The starting design is an 81-residue minibinder that sits against a helix and a neighboring stretch of strand on its target, a HEPN domain-containing protein from Cyanobacteriota.

Target: MYSISKAALKEEVEKLAEKAFHQRLISGYGDGEFPNKYQIVYEGKPRHFSLEHARIFLEELMQW

Starting binder: QQQQQEEEEAAGPGNISPKLFRRIVEEARRVGEGERVARLLRLAQRSHRRGQYREARRYRDELIRILPDWEQIFEFVFPVQ

From the binder's fourth helix, Phe76 nestles among the target's Tyr42, Phe57, Glu60, Leu61 and Trp64, while Gln72 reaches the strand at target His48 and Phe49. Binder Trp70 and Ile73 cover target His53, Ile56 and Phe57. Around the binder's first helix, Ser17, Lys19 and Leu20 meet the target's acidic Glu59 and Glu60. All structures and effects described here come from computation, not from laboratory measurement.

## Design 1: Q72D

The predicted effect of Q72D is positive, and the substitution is carried forward. Gln72 hydrogen-bonds to the backbone of target His48. The shorter aspartate stays against target Phe49 but bonds to target His53, which gives up its bond to the backbone of binder Asp69. Histidine can donate a hydrogen bond to a carboxylate, which may explain the gain.

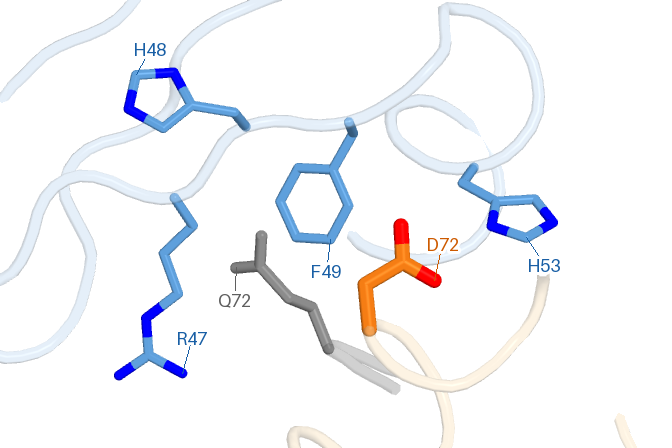
Q72D, with the old side chain in gray, the new one in orange, and target Arg47, His48, Phe49 and His53 in blue. Only one of the repeated predictions is pictured each time, with dashes for its possible hydrogen bonds; the text follows the consensus of the predictions, so the two can differ.

## Design 2: G12V/D72Q

With G12V/D72Q, computed binding goes down sharply from the best design so far. Loop position 12 only grazes target Trp64 with either residue, while restoring glutamine removes the side-chain bond to target His53. That loss is a plausible cause, though the valine may contribute.

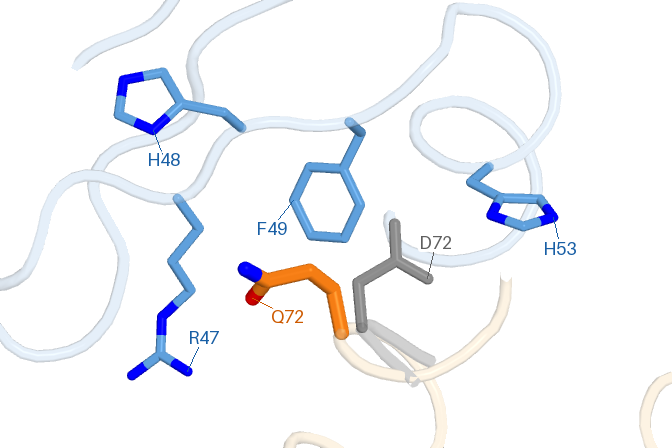
D72Q beside target Arg47, His48, Phe49 and His53.

## Design 3: L20I/D72E

L20I/D72E is predicted to be very harmful. Glutamate keeps the charge but is longer, and lies against target Arg47 and Phe49 without bonding to His53. Ile20 touches target Ile56 and Glu60 as leucine does, yet binder Ser17 loses its backbone bond to Glu60. Either substitution could be responsible.

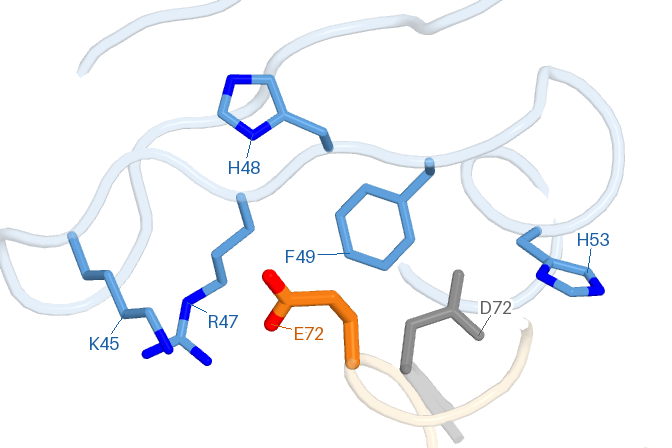
D72E with target Lys45, Arg47, His48, Phe49 and His53.

## Design 4: F76I

F76I has a strongly negative predicted effect. Isoleucine keeps contact with target Phe57 and Trp64, but trades Tyr42, Glu60 and Leu61 for Arg47 and Phe49. Being hydrophobic is apparently not enough: a short side chain that branches near the backbone may fill this pocket poorly.

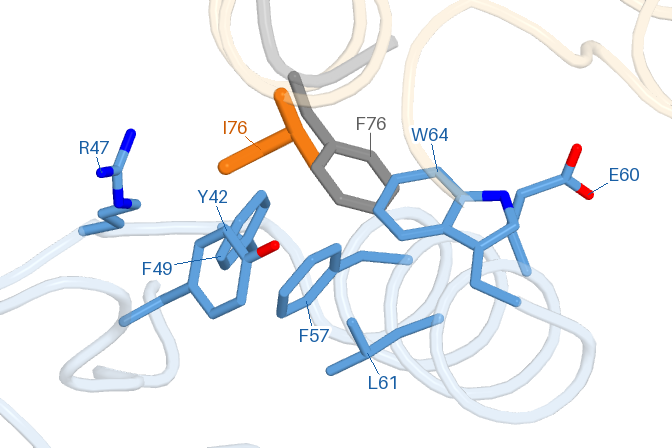
F76I among target Tyr42, Arg47, Phe49, Phe57, Glu60, Leu61 and Trp64.

## Design 5: S17E/D72W

Computed binding falls steeply with S17E/D72W. The binder cannot be placed reliably, so its new contacts are unknown. Glutamate would put a negative charge where Ser17 bonds to target Glu60, and tryptophan would add considerable bulk beside target His53. Either could unsettle the interface.

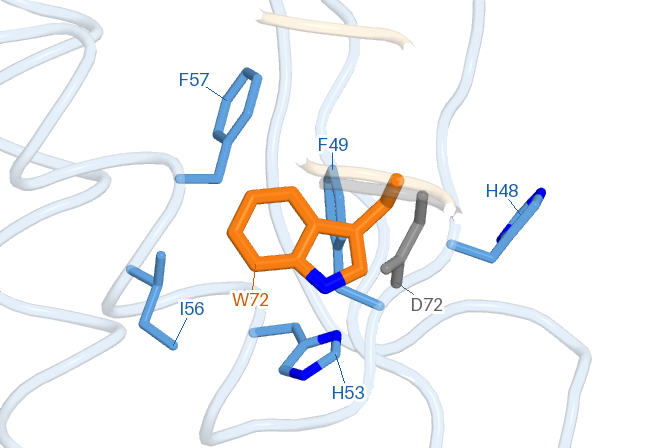
D72W laid onto the earlier design's pose, near target His48, Phe49, His53, Ile56 and Phe57.

## Design 6: D72N

For D72N, the predicted effect is large and negative. Asparagine is about the size of aspartate but neutral. It bonds to the backbone of target His48 instead of to His53, and binder Ile73 loses its packing against target His53 and Ile56. In this setting, the charge seems to help hold that arrangement together.

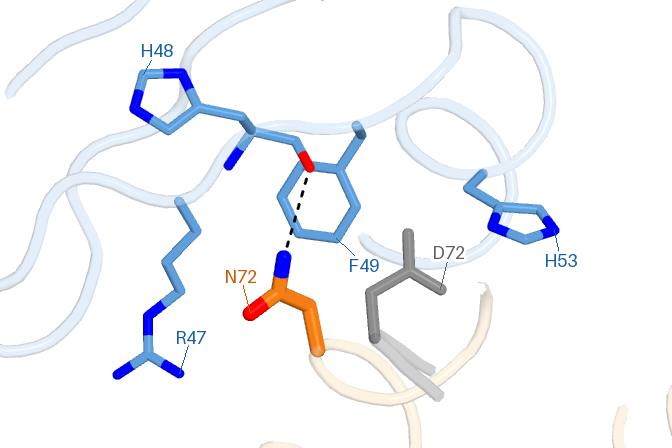
D72N near target Arg47, His48, Phe49 and His53.

## Design 7: I16P/F76M

Computed binding goes up with I16P/F76M, making this the best design so far, and both substitutions join Q72D. Flexible, unbranched Met76 reaches the same pocket residues as phenylalanine. Pro16, like isoleucine, only brushes target Glu60, but may stiffen its loop. Neither can be credited alone.

The surroundings also rearrange. Binder Arg23 moves its salt bridge from target Glu52 to Glu59 and settles against Ile56, while binder Ala11 leaves target Trp64. Target His53 bonds to the backbone of binder Asp69 again, and binder Asp72 now pairs with target Arg47.

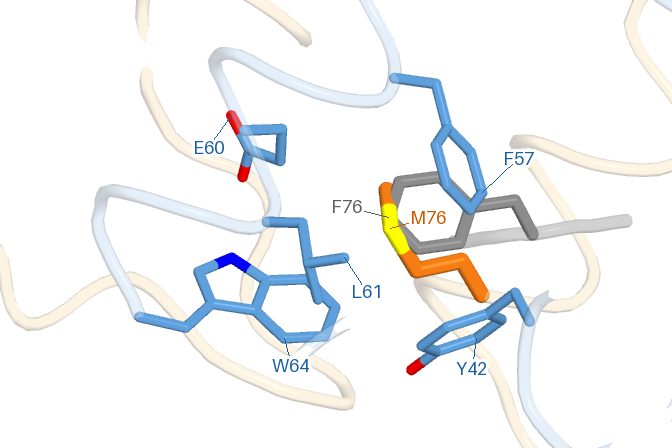
F76M among target Tyr42, Phe57, Glu60, Leu61 and Trp64.

## Design 8: R23P/D69H

R23P/D69H is predicted to be severely harmful, and no dependable pose emerges. Proline cannot replace arginine's salt bridge to target Glu59 and probably disrupts the binder's first helix. His69 alters the loop residue whose backbone bonds to target His53, so it may share the blame.

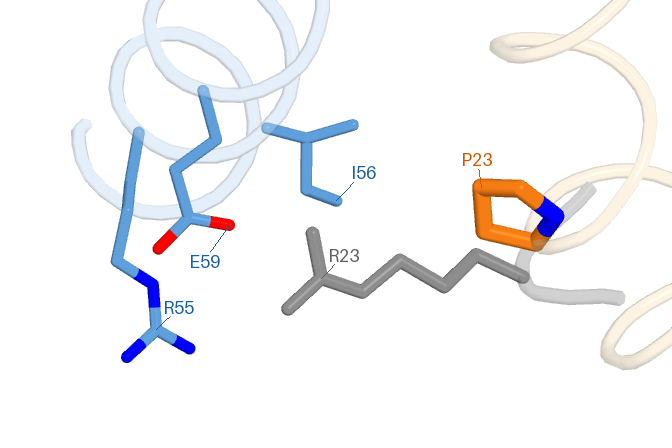
R23P with target Arg55, Ile56 and Glu59.

## Design 9: G12F

G12F sends computed binding far down. Where glycine hardly meets the target, phenylalanine presses against target Phe57 and Glu60, and the binder shifts. Binder Pro13 leaves target Trp64, and Asp72 swaps target Arg47 for His53. The new ring may be competing for surface that Met76 already uses.

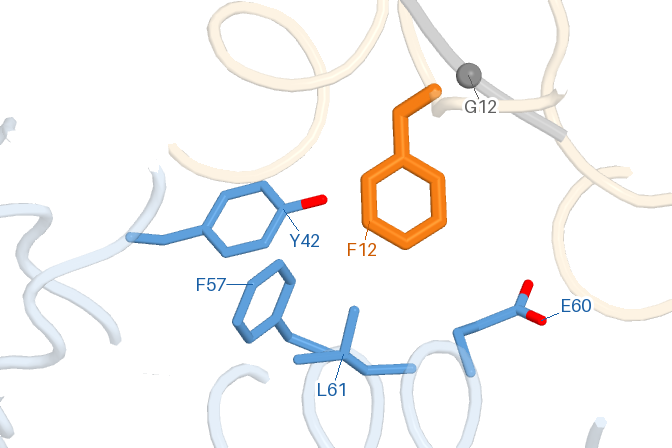
G12F, with the old binder laid onto the new pose, near target Tyr42, Phe57, Glu60 and Leu61.

## Design 10: G12F/D69S

The predicted effect of G12F/D69S is strongly negative. Phe12 lies on target Phe57, Glu60 and Leu61, and the binder again moves, separating Pro13 from target Trp64 and Asp72 from target Arg47. Ser69 also lacks the backbone bond to target His53, and offers no rescue.

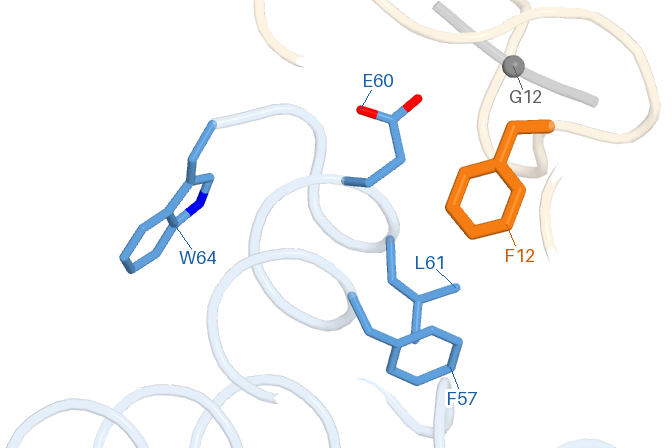
G12F beside target Phe57, Glu60, Leu61 and Trp64.

## Design 11: K19R

K19R is predicted to be harmful. Lys19, on the binder's first helix, forms a salt bridge with target Glu59, whereas arginine finds no lasting partner. The charge is unchanged, which suggests that side-chain geometry matters too.

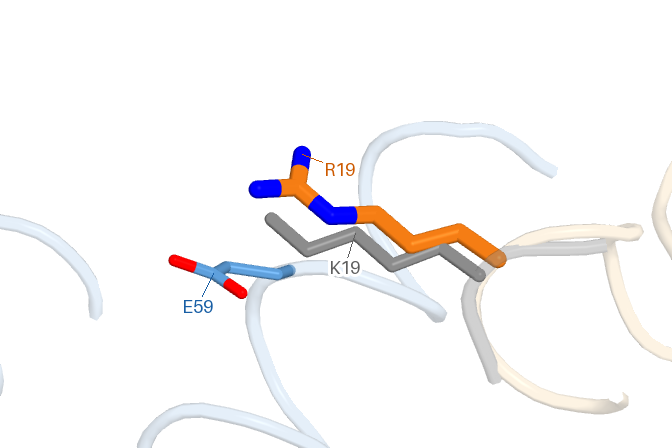
K19R and target Glu59.

## Design 12: S17R

With S17R, computed binding drops a long way. Serine holds target Glu60 through both backbone and side chain, while arginine merely rests against it. The binder repositions and makes new hydrogen bonds through Lys19 and Leu20, but loses the links from Pro13, Lys19 and Asp69 to target Trp64, Glu59 and His53, respectively. A complementary charge seems a poor trade for serine's compact fit.

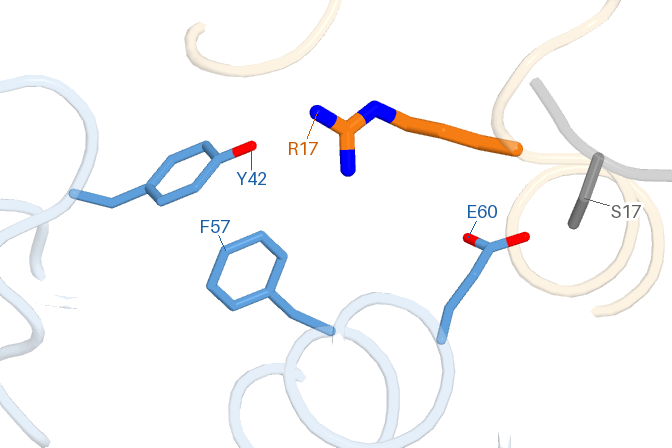
S17R, with the old binder laid onto the new pose, near target Tyr42, Phe57 and Glu60.

## Design 13: L20S

L20S has a negative predicted effect. Leucine's packing against target Glu60 gives way to a hydrogen bond. Glutamate has a nonpolar stem as well as a charged tip, and covering it may be worth more than a bond that water could also supply.

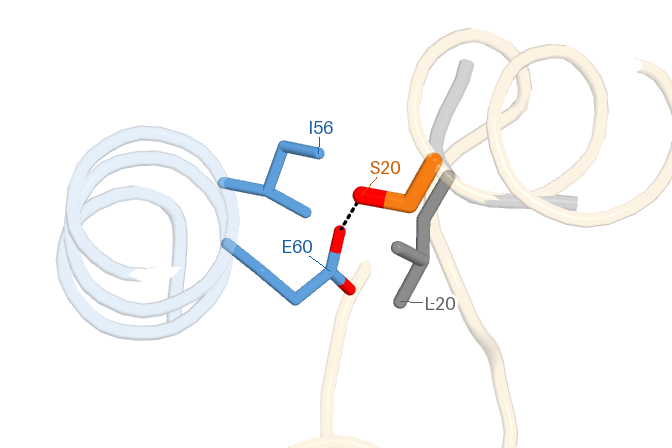
L20S beside target Ile56 and Glu60.

## Design 14: D72N

D72N, now made alongside Pro16 and Met76, is predicted to be harmless, with no clear gain, so Asp72 stays. Asparagine replaces the salt bridge to target Arg47 with hydrogen bonds to Arg47 and the His48 backbone. The contrast with design 6 may arise because Asp72 no longer has a bond to target His53 to lose.

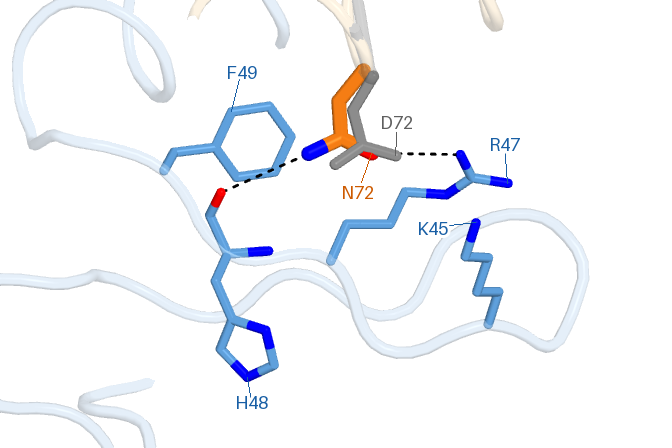
D72N with target Lys45, Arg47, His48 and Phe49.

## Design 15: L20K/R23K

Computed binding goes down markedly with L20K/R23K. Lys20 keeps contact with target Glu60 and bonds to the Ile56 backbone, while Lys23 pairs with target Glu52 instead of Glu59. The cost could come from burying a charge at position 20, from the changed salt bridge, or from both.

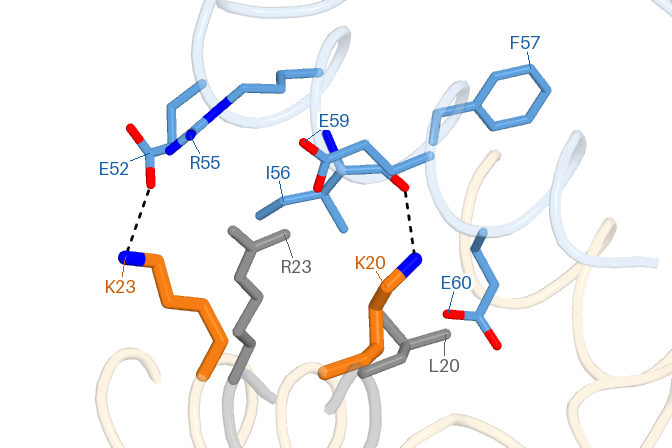
L20K/R23K facing target Glu52, Arg55, Ile56, Phe57, Glu59 and Glu60.

## Design 16: E75D

E75D leaves computed binding about level and is not kept. Glu75, on the binder's fourth helix, bridges to target Lys45 and Arg47, while the shorter aspartate reaches only Arg47. The Lys45 pairing therefore appears to add little.

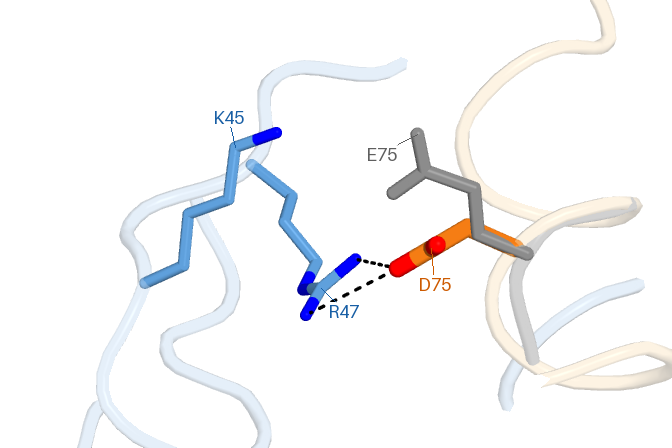
E75D opposite target Lys45 and Arg47.

## Design 17: D72G

The predicted effect of D72G is roughly neutral, and the best design so far stands. Glycine gives up the salt bridge to target Arg47 and only skims Phe49 and Phe57. The contacts do not explain why this costs so little, but the side chain seems dispensable in this background.

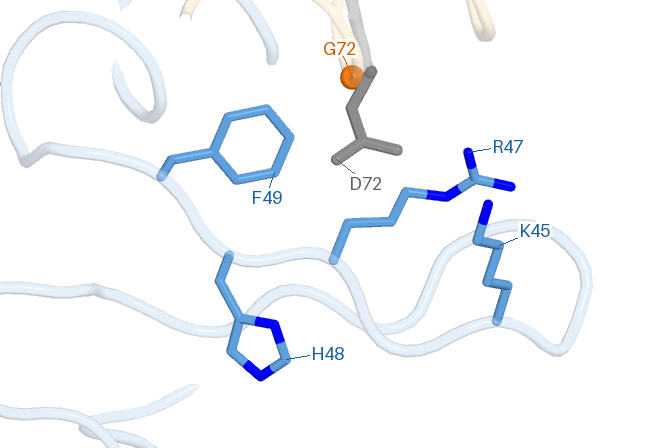
D72G near target Lys45, Arg47, His48 and Phe49.

## Design 18: L20P

L20P is predicted to be highly harmful, leaving no trustworthy placement of the binder. It removes the leucine that covers target Glu60. Proline also restricts the backbone and lacks an amide hydrogen, so it may distort the first helix.

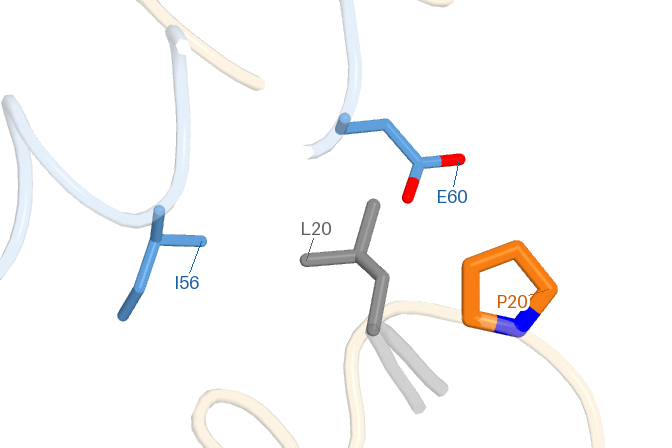
L20P laid onto the earlier design's pose, beside target Ile56 and Glu60.

## Design 19: P16R/V77N

P16R/V77N brings a large drop in computed binding. Both positions remain marginal contacts, with Arg16 near target Gln63 and Asn77 near target Glu60. Yet binder Pro13 leaves target Trp64, Ser17 loses its backbone bond to target Glu60, and Lys19 parts from target Glu59. One or both substitutions probably act indirectly, through the binder's shape.

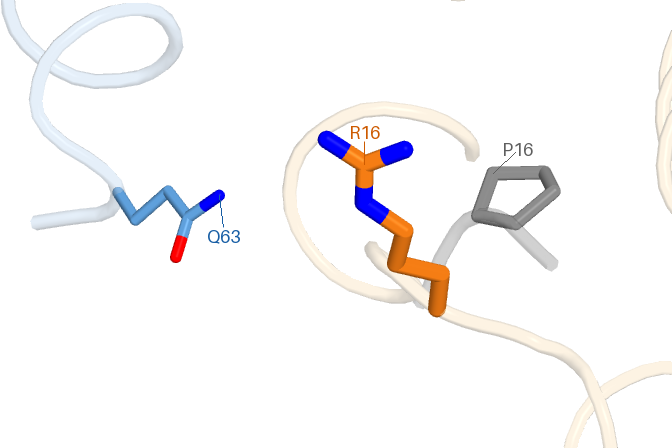
P16R, with the old binder laid onto the new pose, near target Gln63.

## The final design

The best design overall is design 7, which carries I16P/Q72D/F76M. It is predicted to bind better than the start, and its interface is modelled with confidence.

Final binder: QQQQQEEEEAAGPGNPSPKLFRRIVEEARRVGEGERVARLLRLAQRSHRRGQYREARRYRDELIRILPDWEDIFEMVFPVQ

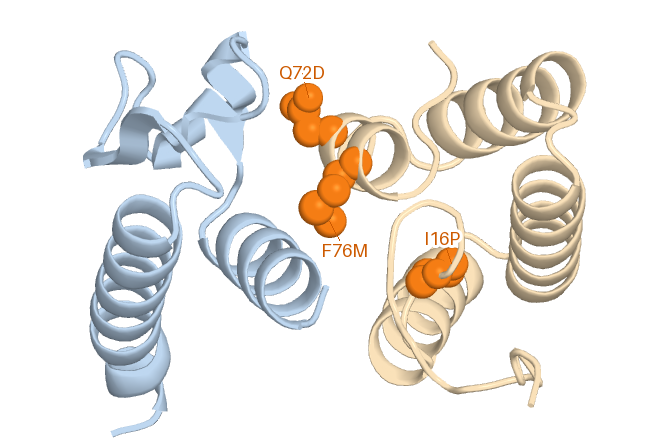
The final complex, with the target in pale blue, the binder in pale orange and the side chains of I16P/Q72D/F76M as orange spheres.

## What this target wants

The predictions favor a hydrophobic side chain at binder position 76 that spans the pocket formed by target Tyr42, Phe57, Glu60, Leu61 and Trp64. Methionine and phenylalanine do so, while isoleucine falls short. Binder Trp70, Ile73 and Pro13 cover the adjoining surface, although none is substituted here.

At target Glu59 and Glu60, the favored binder residues are a small hydrogen-bonding serine at 17, lysine at 19 and nonpolar leucine at 20. Pro16 and Arg23 belong to the best design, but are only varied alongside other substitutions.

Facing the target's basic strand, either acid serves at binder position 75. Position 72 depends on context: aspartate is favored while it bonds to target His53, but asparagine and glycine do about as well once Pro16 and Met76 are present.

The predictions argue against proline in the first helix, phenylalanine at 12 and long charged side chains at 17. They favor preserving the existing fit over adding contacts that push the binder out of position.